# Designing an antibody Fv against an XRE family regulator

The target is a bacterial XRE family transcriptional regulator, possibly a single domain of it: MITELGKHLRKIRIDHGEILKNMADKLGVTSSFLSAVEIGKRNIPDGWIDNISQWYDLDQSETQALKEEAALAVTSTKINLINAGSKQRNAALIFARNFGDLSDEEAQVILNMFKGRS

The starting Fv, numbered sequentially along its heavy (H:) and light (L:) chains: VH: EVQLVESGGGLVQPGGSLRLSCAASGFDDEYRAFHWVRQAPGKGLEWVASINTGSGSTYYADSVKGRFTISADTSKNTAYLQMNSLRAEDTAVYYCARESYSGGRIIPPFAYWGQGTLVTVSS VL: DIQMTQSPSSLSASVGDRVTITCRASQSINKLLAWYQQKPGKAPKLLIYSADTLQSGVPSRFSGSRSGTDFTLTISSLQPEDFATYYCQQYNNLLYTFGQGTKVEIK

A model of the two together, with the target as the first chain:
């Protein structure tokens, strides 16, 4: 199933007279890799939105839309625990186990907790 | 510090072959292309060939299609240009070039250049 | 193929002059244009990419601009070390092409 990010990338290609291989080559990956990102089987690699914005001369509004669509397409994320303390490790594991059951209100509390942090 | 070093240039007869090498050092990025750009004596710059080391895709200028083959050995961070059926008009300094990659941003393909290696095709 | 037509082919100027070099693309290349400087016997050096972005370490007297398919390299106050040949190059596709070059000579 194609994601909103994937639909947007295909529209950019159509508007520029490109096929999948053309964009994949500009991004330095295979067509299969790009297709996997578009259907949500792979998270979009860091820096791709900026690269696409430069390659295709996107304005700030379209670039921001791609960033939002990319965030919604993320199916998983990793928390590196190598240097984590005992409390941080336990918090991360409990969070990961229970994340799918968070309400929108609970998710908003978490967002507020980290407001102003990158 | 990044560095590109070309080698393999020399004198060769028309119809002959040469293999050029470009050894790269100081580059940390996973998805870097290698490019060959040539310059005939007293003339301008002409792109020749590129390889994308991530995808393995290759691209050639029409003037060299079917005669030249670009390849790379990622374990050695080295690109090669196999030049067959050489002609007098292939006489040039051959430069290796690479893009720079910083902070996830695409930088133009010829950000770094080697010093070049001279290929002379003459009977 | 995207043709890059560069003008003039050569020019002479004095130290301190404002120098302008023009490059025209045969079709849209968005802002995907680079400028290079090449001194005799040396490899080319990247000056500007994305039409107007200065490469790190390049003096601020160099600037680039775009109007549609017309691109301009400007040297605001020519210095003796700016004697060189300048090339534009499009990278809108992966079949890269260069302009013919502009030789800048110091009077």
């Amino acid at each position: 199933m194609i994601t909103e990010l994937g639909k947007h990338l295909r529209k950019i290609r159509i508007d520029h007279g490109e096929i999948l291989k053309n964009m994949a080559d500009k991004l330095g990956v295979t067509s299969s890799f790009l297709s996997a990102v578009e259907i949500g089987k792979r998270n979009i690699p860091d820096g791709w939105i900026d690269n696409i914005s430069q390659w295709y001369d996107l304005d700030q509004s379209e670039t921001q839309a791609l960033k939002e669509e990319a965030a919604l397409a993320v199916t998983s994320t990793k928390i590196n625990l190598i240097n984590a303390g005992s409390k941080q490790r336990n918090a991360a594991l409990i969070f990961a186990r229970n994340f799918g059951d968070l309400s929108d209100e609970e998710a908003q509390v978490i967002l507020n907790m980290f407001k102003g942090r990158s | 510090e990044v560095q590109l070093v070309e080698s393999g240039g020399g004198l060769v007869q028309p119809g002959g072959s040469l293999r050029l090498s470009c050894a790269a050092s100081g580059f940390d990025d996973e998805y870097r292309a290698f490019h060959w750009v040539r310059q005939a004596p007293g003339k301008g710059l002409e792109w020749v060939a590129s390889i994308n080391t991530g995808s393995g895709s290759t691209y050639y200028a029409d003037s060299v299609k079917g005669r030249f083959t670009i390849s790379a050995d990622t374990s050695k961070n080295t690109a090669y240009l196999q030049m067959n059926s050489l002609r007098a008009e292939d006489t040039a300094v051959y430069y290796c070039a690479r893009e720079s990659y910083s902070g996830g941003r695409i930088i133009p393909p010829f950000a770094y250049w080697g010093q070049g290696t001279l290929v002379t095709v003459s009977s | 193929d995207i043709q890059m037509t560069q003008s003039p082919s050569s020019l002479s100027a004095s130290v301190g002059d404002r120098v302008t070099i023009t490059c025209r693309a045969s079709q849209s290349i968005n802002k995907l244009l680079a400028w290079y400087q090449q001194k005799p016997g040396k490899a080319p050096k990247l000056l500007i990419y994305s039409a107007d972005t200065l490469q790190s370490g390049v003096p601020s007297r160099f600037s680039g601009s775009r109007s549609g398919t017309d691109f301009t390299l400007t040297i605001s106050s020519l210095q003796p070390e700016d004697f060189a040949t300048y090339y534009c190059q499009q990278y809108n596709n992966l079949l890269y092409t260069f302009g013919q070059g502009t030789k800048v000579e110091i009077k």

Every structure here, and every gain, loss or tie in binding, is a computational estimate rather than a measurement.

## CDR-L3 and CDR-H2

Q: Does L to K at position L:94 give a better predicted binder than the starting design, our first reference?

A: No, a poorer one. This CDR-L3 mutation trades a hydrophobic side chain for a charged one, but neither design settles into a reliable pose, so contacts cannot tell us why.

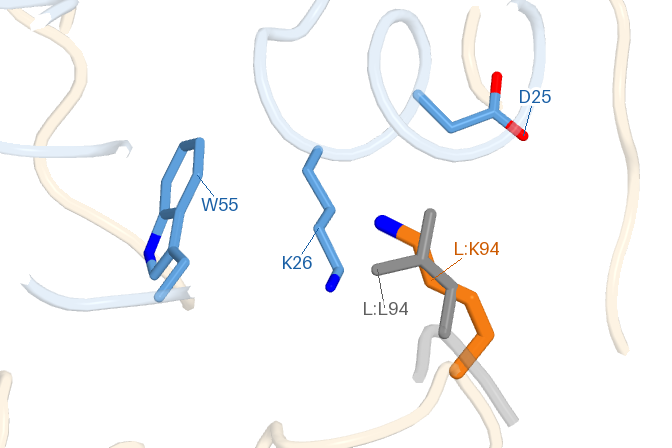
L to K at position L:94 near target D25, K26 and W55, with the old side chain gray, the new one orange and the target blue. Each close-up shows one of several predicted models, with close polar atoms joined by dashes; the text counts only contacts that most of the models share.

Q: Does predicted binding survive N to I at position H:52?

A: Yes, and it improves greatly. A defined pose emerges, with CDR-H2's I52 resting against target D25 and G28. Glycine leaves its backbone exposed, and a nonpolar side chain may cover that surface better than asparagine. This design becomes the reference.

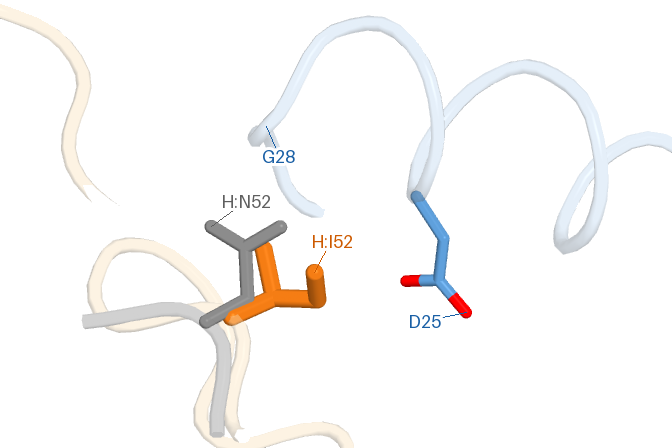
N to I at position H:52, with target D25 and G28.

## CDR-L1 and the heavy-chain loops

Q: What affinity change is expected from Y to W at position H:59, P to V at H:108 and N to L at L:30?

A: A large decrease. H:Y59 hydrogen-bonds to target K21 and D25; tryptophan, lacking the hydroxyl, only leans on D25. In CDR-H3, H:V108 gives up the proline's contact with target W55. L:L30 adds target Y56 to its D57 contact and H:S55 reaches V29, but the losses probably outweigh these gains.

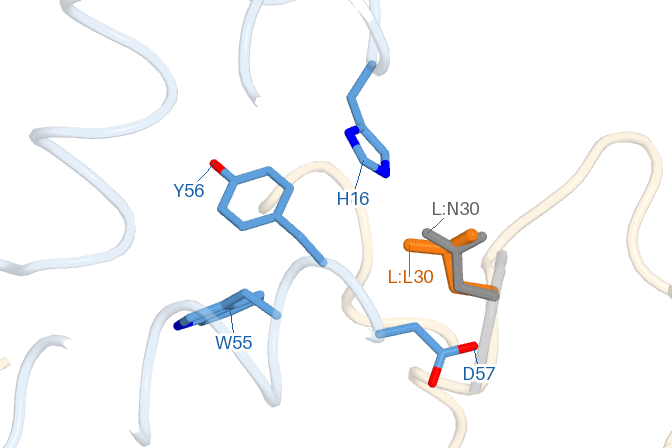
N to L at position L:30, with target H16, W55, Y56 and D57.

Q: Do Y to A at position H:31, K to E at L:31 and L to A at L:32 help or hurt predicted binding?

A: They hurt badly, and the pose becomes uncertain. H:Y31 has no lasting contact to lose, but L:K31 lies against target D57 and L:L32 against W55. Glutamate may repel the aspartate, and alanine may be too short to reach the tryptophan.

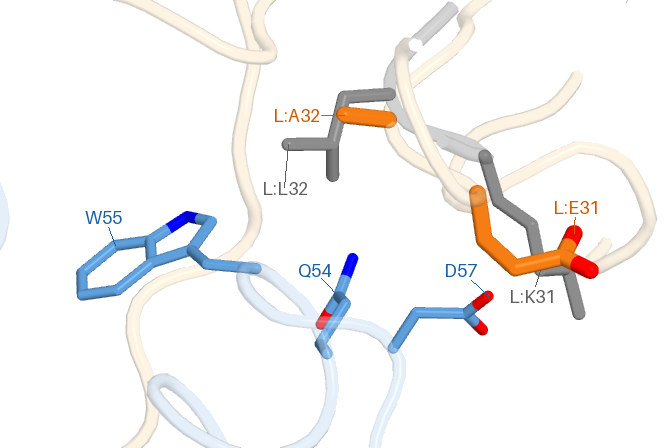
K to E at position L:31 and L to A at L:32, with target Q54, W55 and D57.

Q: Is the variant with A to V at position H:33 and K to R at L:31 a poorer predicted binder than the reference?

A: Yes, much poorer. Yet L:R31 adds a salt bridge to the lysine's contact with target D57, and H:S57 gains a hydrogen bond to K21. Neither residue at H:33 steadily touches the target. The contacts leave this drop unexplained.

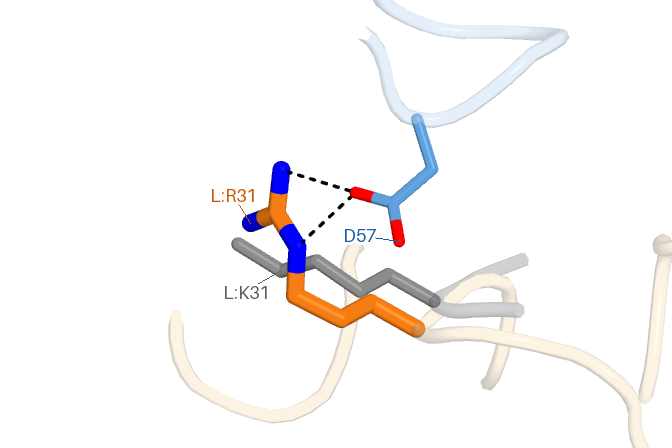
K to R at position L:31, with target D57.

## Around CDR-H3

Q: Do G to S at position H:54, Y to W at H:59 and G to H at H:104 make a better predicted binder?

A: No, a far poorer one, with no dependable pose. In the reference, H:G54 grazes target G28 and T30, while H:G104 grazes D46, G47 and W48. Added side chains could crowd these spots or restrict the loops, and the H:Y59 hydroxyl is missing again. We cannot separate the effects.

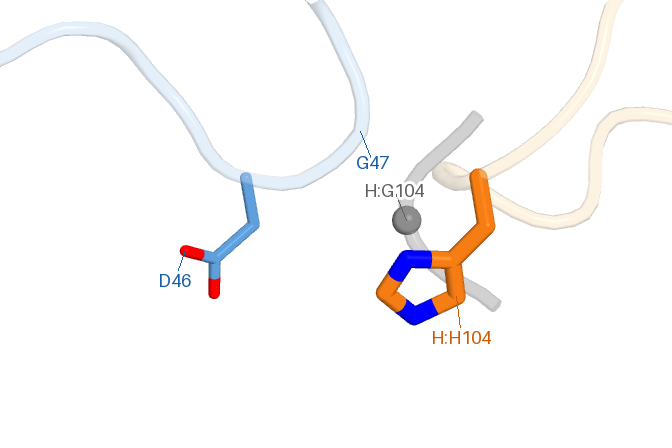
G to H at position H:104, with target D46 and G47.

Q: Does modelled binding stay intact with G to R at position H:104, R to S at H:105 and P to G at H:108?

A: No, it weakens sharply. H:R104 makes a backbone hydrogen bond to target N51, but H:I106 loses its own. H:S105 abandons target D50 and only brushes W55, which loses its packing with H:108 and L:Y91. New contacts, from H:I106 to target G28, H:I107 to K26 and L:N30 to the W55 backbone, suggest that the loop has shifted to a less suitable fit.

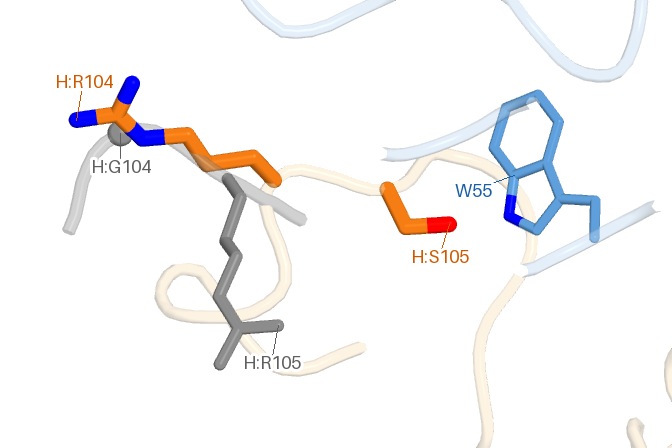
G to R at position H:104 and R to S at H:105, with target W55 and the old binder overlaid on the new pose.

Q: How is affinity expected to change with R to Y at position H:105 and K to R at L:31?

A: It decreases. The new side chains keep the old contacts, H:105 with target D50 and L:31 with D57, and H:S55 gains a hydrogen bond to D25. The contacts offer no clear cause.

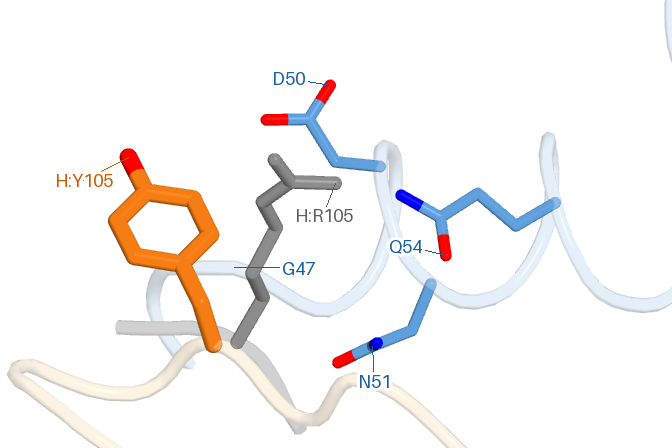
R to Y at position H:105, with target G47, D50, N51 and Q54.

## CDR-L1 and the surface around target D57

Q: Does N to R at position L:30, on its own, help or hurt in the model?

A: It hurts. Where asparagine touches target D57, arginine instead lies against H16 and Y56, hydrogen-bonds to H16 and forms a salt bridge with E18. H:S55 and H:S57 gain hydrogen bonds to target D25 and K21, and H:I106 meets L27. The arginine also nears positively charged target K26, but the contacts do not settle why the design suffers.

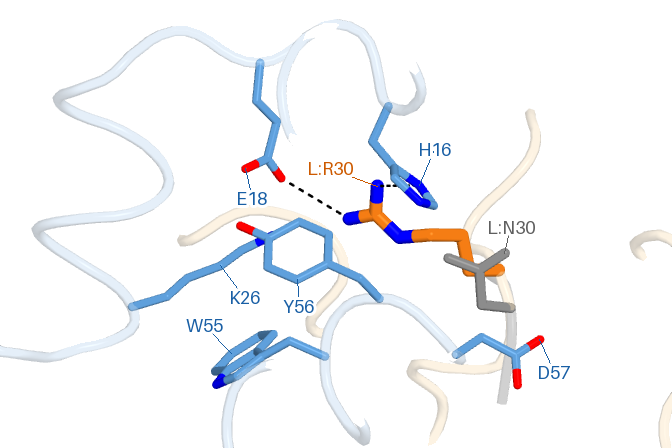
N to R at position L:30, with target H16, E18, K26, W55, Y56 and D57.

Q: Is a poorer binder predicted when R to Y at position H:105 joins N to R at L:30?

A: Yes, far poorer than the reference. H:Y105 spreads beyond target D50 to G47, N51 and Q54. L:R30 touches D57 and hydrogen-bonds to H16, without the E18 salt bridge, and H:S55 again bonds to D25. Only the tyrosine distinguishes this step from the previous one, so it appears costly here despite its broader contact.

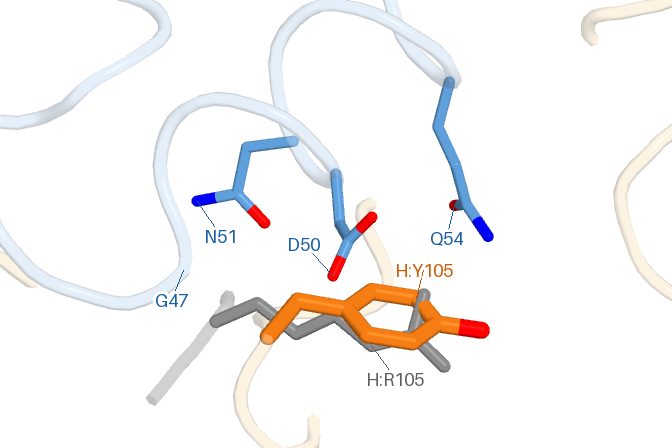
R to Y at position H:105, with target G47, D50, N51 and Q54.

Q: Do N to R at position L:30, K to R at L:31 and L to N at L:32 yield a better predicted binder?

A: Yes, and all three carry forward into the new reference. L:R30 regains step 9's contacts, including the proximity to target K26, while keeping D57 and hydrogen-bonding to the W55 backbone. L:R31 forms a salt bridge with D57 and touches Q54. L:N32 preserves leucine's contact with W55, and its amide adds a hydrogen bond to that residue's backbone. Step 9's heavy-chain gains return too. Since L:R30 alone loses ground, the benefit seems to depend on its neighbours.

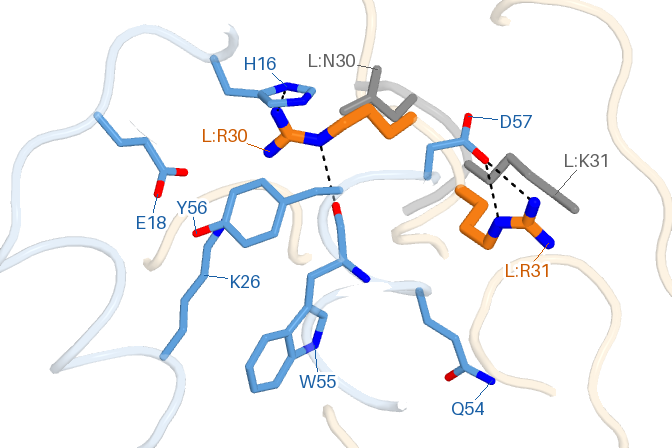
N to R at position L:30 and K to R at L:31, with target H16, E18, K26, Q54, W55, Y56 and D57.

## CDR-H2 and the target's G28 loop

Q: Does predicted binding withstand G to T at position H:54, S to A at H:55 and N to T at L:32?

A: No, it weakens greatly. H:T54 gains a hydrogen bond to the target's G28 backbone, and H:G104 one to N51. But H:A55 lacks the hydroxyl that binds D25, and the shorter L:T32 only skims Q54 and W55. The W55 backbone loses its bonds to L:32 and L:R30, and H:I106 leaves W55 too. These losses probably dominate.

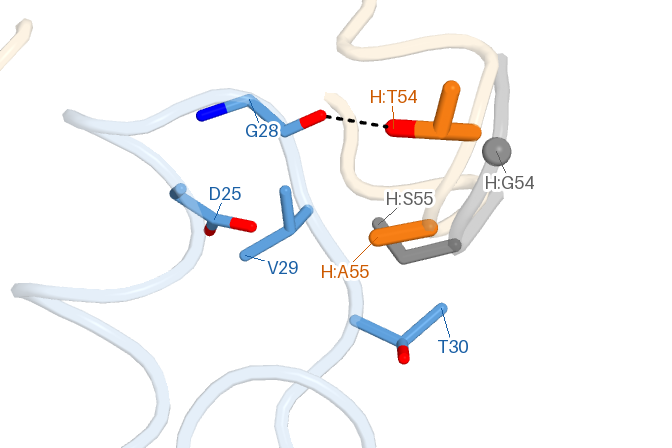
S to A at position H:55 and G to T at H:54, with target D25, G28, V29 and T30.

Q: What is the expected affinity change for Y to G at position H:31 with G to A at H:54?

A: An increase, so both mutations enter the reference. H:G54 only brushes target T30, whereas alanine's methyl group nestles against V29. This small hydrophobic contact is a plausible cause. H:31 has no steady contact before or after, though an indirect effect remains possible.

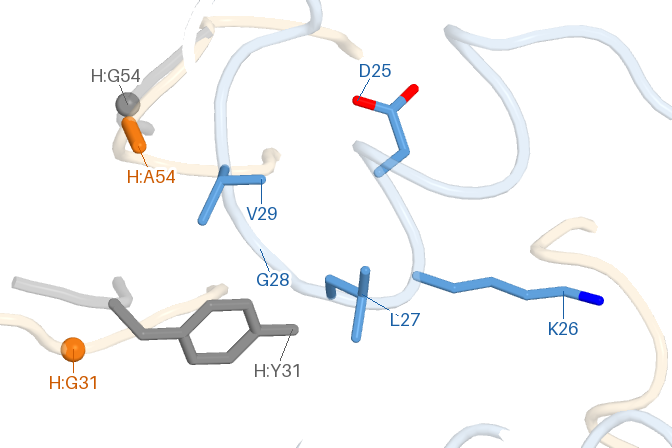
G to A at position H:54 and Y to G at H:31, with target D25, K26, L27, G28 and V29.

## The light-chain loops and the CDR-H3 tip

Q: Do A to F at position H:54, R to H at L:30 and N to E at L:92 help or hurt predicted binding?

A: They hurt. H:F54, perhaps too bulky, leaves target V29 and merely grazes G28 and T30. The shorter L:H30 keeps D57 but loses H16, Y56 and the W55 backbone. L:E92 retains the backbone hydrogen bond to target K26, and H:P108 gains contact with W55, apparently without compensating.

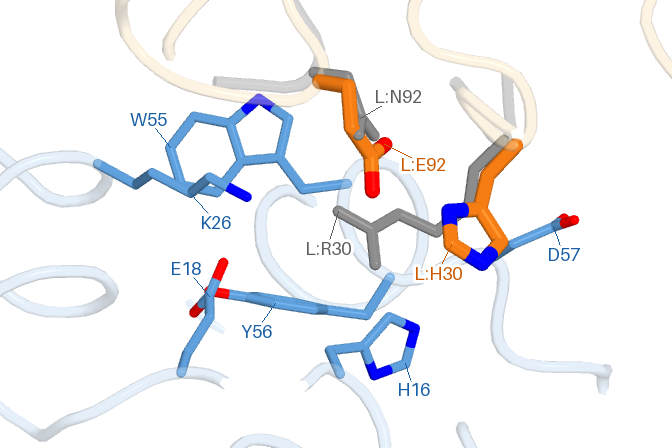
R to H at position L:30 and N to E at L:92, with target H16, E18, K26, W55, Y56 and D57.

Q: Is the variant with R to L at position H:105 and S to T at L:50 a poorer predicted binder?

A: No, about equivalent, and the reference stays. H:L105 keeps target D50 and adds N51, so a positive charge seems dispensable here. In CDR-L2, L:T50 touches target Q54 without serine's hydrogen bond, and L:R31 loses its Q54 contact. The changes may be minor or may cancel.

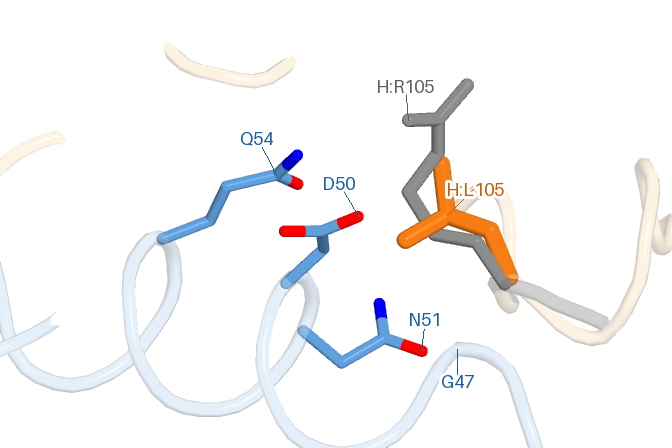
R to L at position H:105, with target G47, D50, N51 and Q54.

## What this target wants

The best design comes from step 13 and is predicted to bind far better than the start, with a confidently modelled interface. It carries H:G31, H:I52, H:A54, L:R30, L:R31 and L:N32.

Its sequence is: VH: EVQLVESGGGLVQPGGSLRLSCAASGFDDEGRAFHWVRQAPGKGLEWVASIITASGSTYYADSVKGRFTISADTSKNTAYLQMNSLRAEDTAVYYCARESYSGGRIIPPFAYWGQGTLVTVSS VL: DIQMTQSPSSLSASVGDRVTITCRASQSIRRNLAWYQQKPGKAPKLLIYSADTLQSGVPSRFSGSRSGTDFTLTISSLQPEDFATYYCQQYNNLLYTFGQGTKVEIK

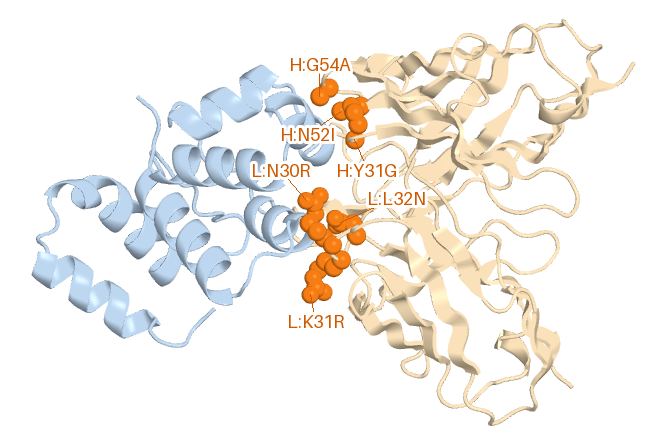
The final complex, with the target pale blue, the binder pale orange and side chains that differ from the start as orange spheres.

Around target D25 to T30, the predictions favor nonpolar H:I52, the one gain traced to a single mutation, and a small H:A54. They also favor hydroxyls at H:55, H:57 and H:59 to hydrogen-bond with D25.

Around target W55 and D57, they favor L:R30, L:R31 and L:N32 as a set, offering positive charge and hydrogen-bond donors, with framework L:R66 also pairing with D57. In CDR-H3, H:I106 supplies hydrophobic contact with target L27 and W55, while H:105 appears to accept arginine or leucine.

The predictions argue against tyrosine at H:105 and L:R30 alone. Less certainly, since these come only in combinations, they disfavor acid at L:31, alanine or threonine at L:32, tryptophan at H:59, anything larger than alanine at H:54, and replacing H:G104 or H:P108.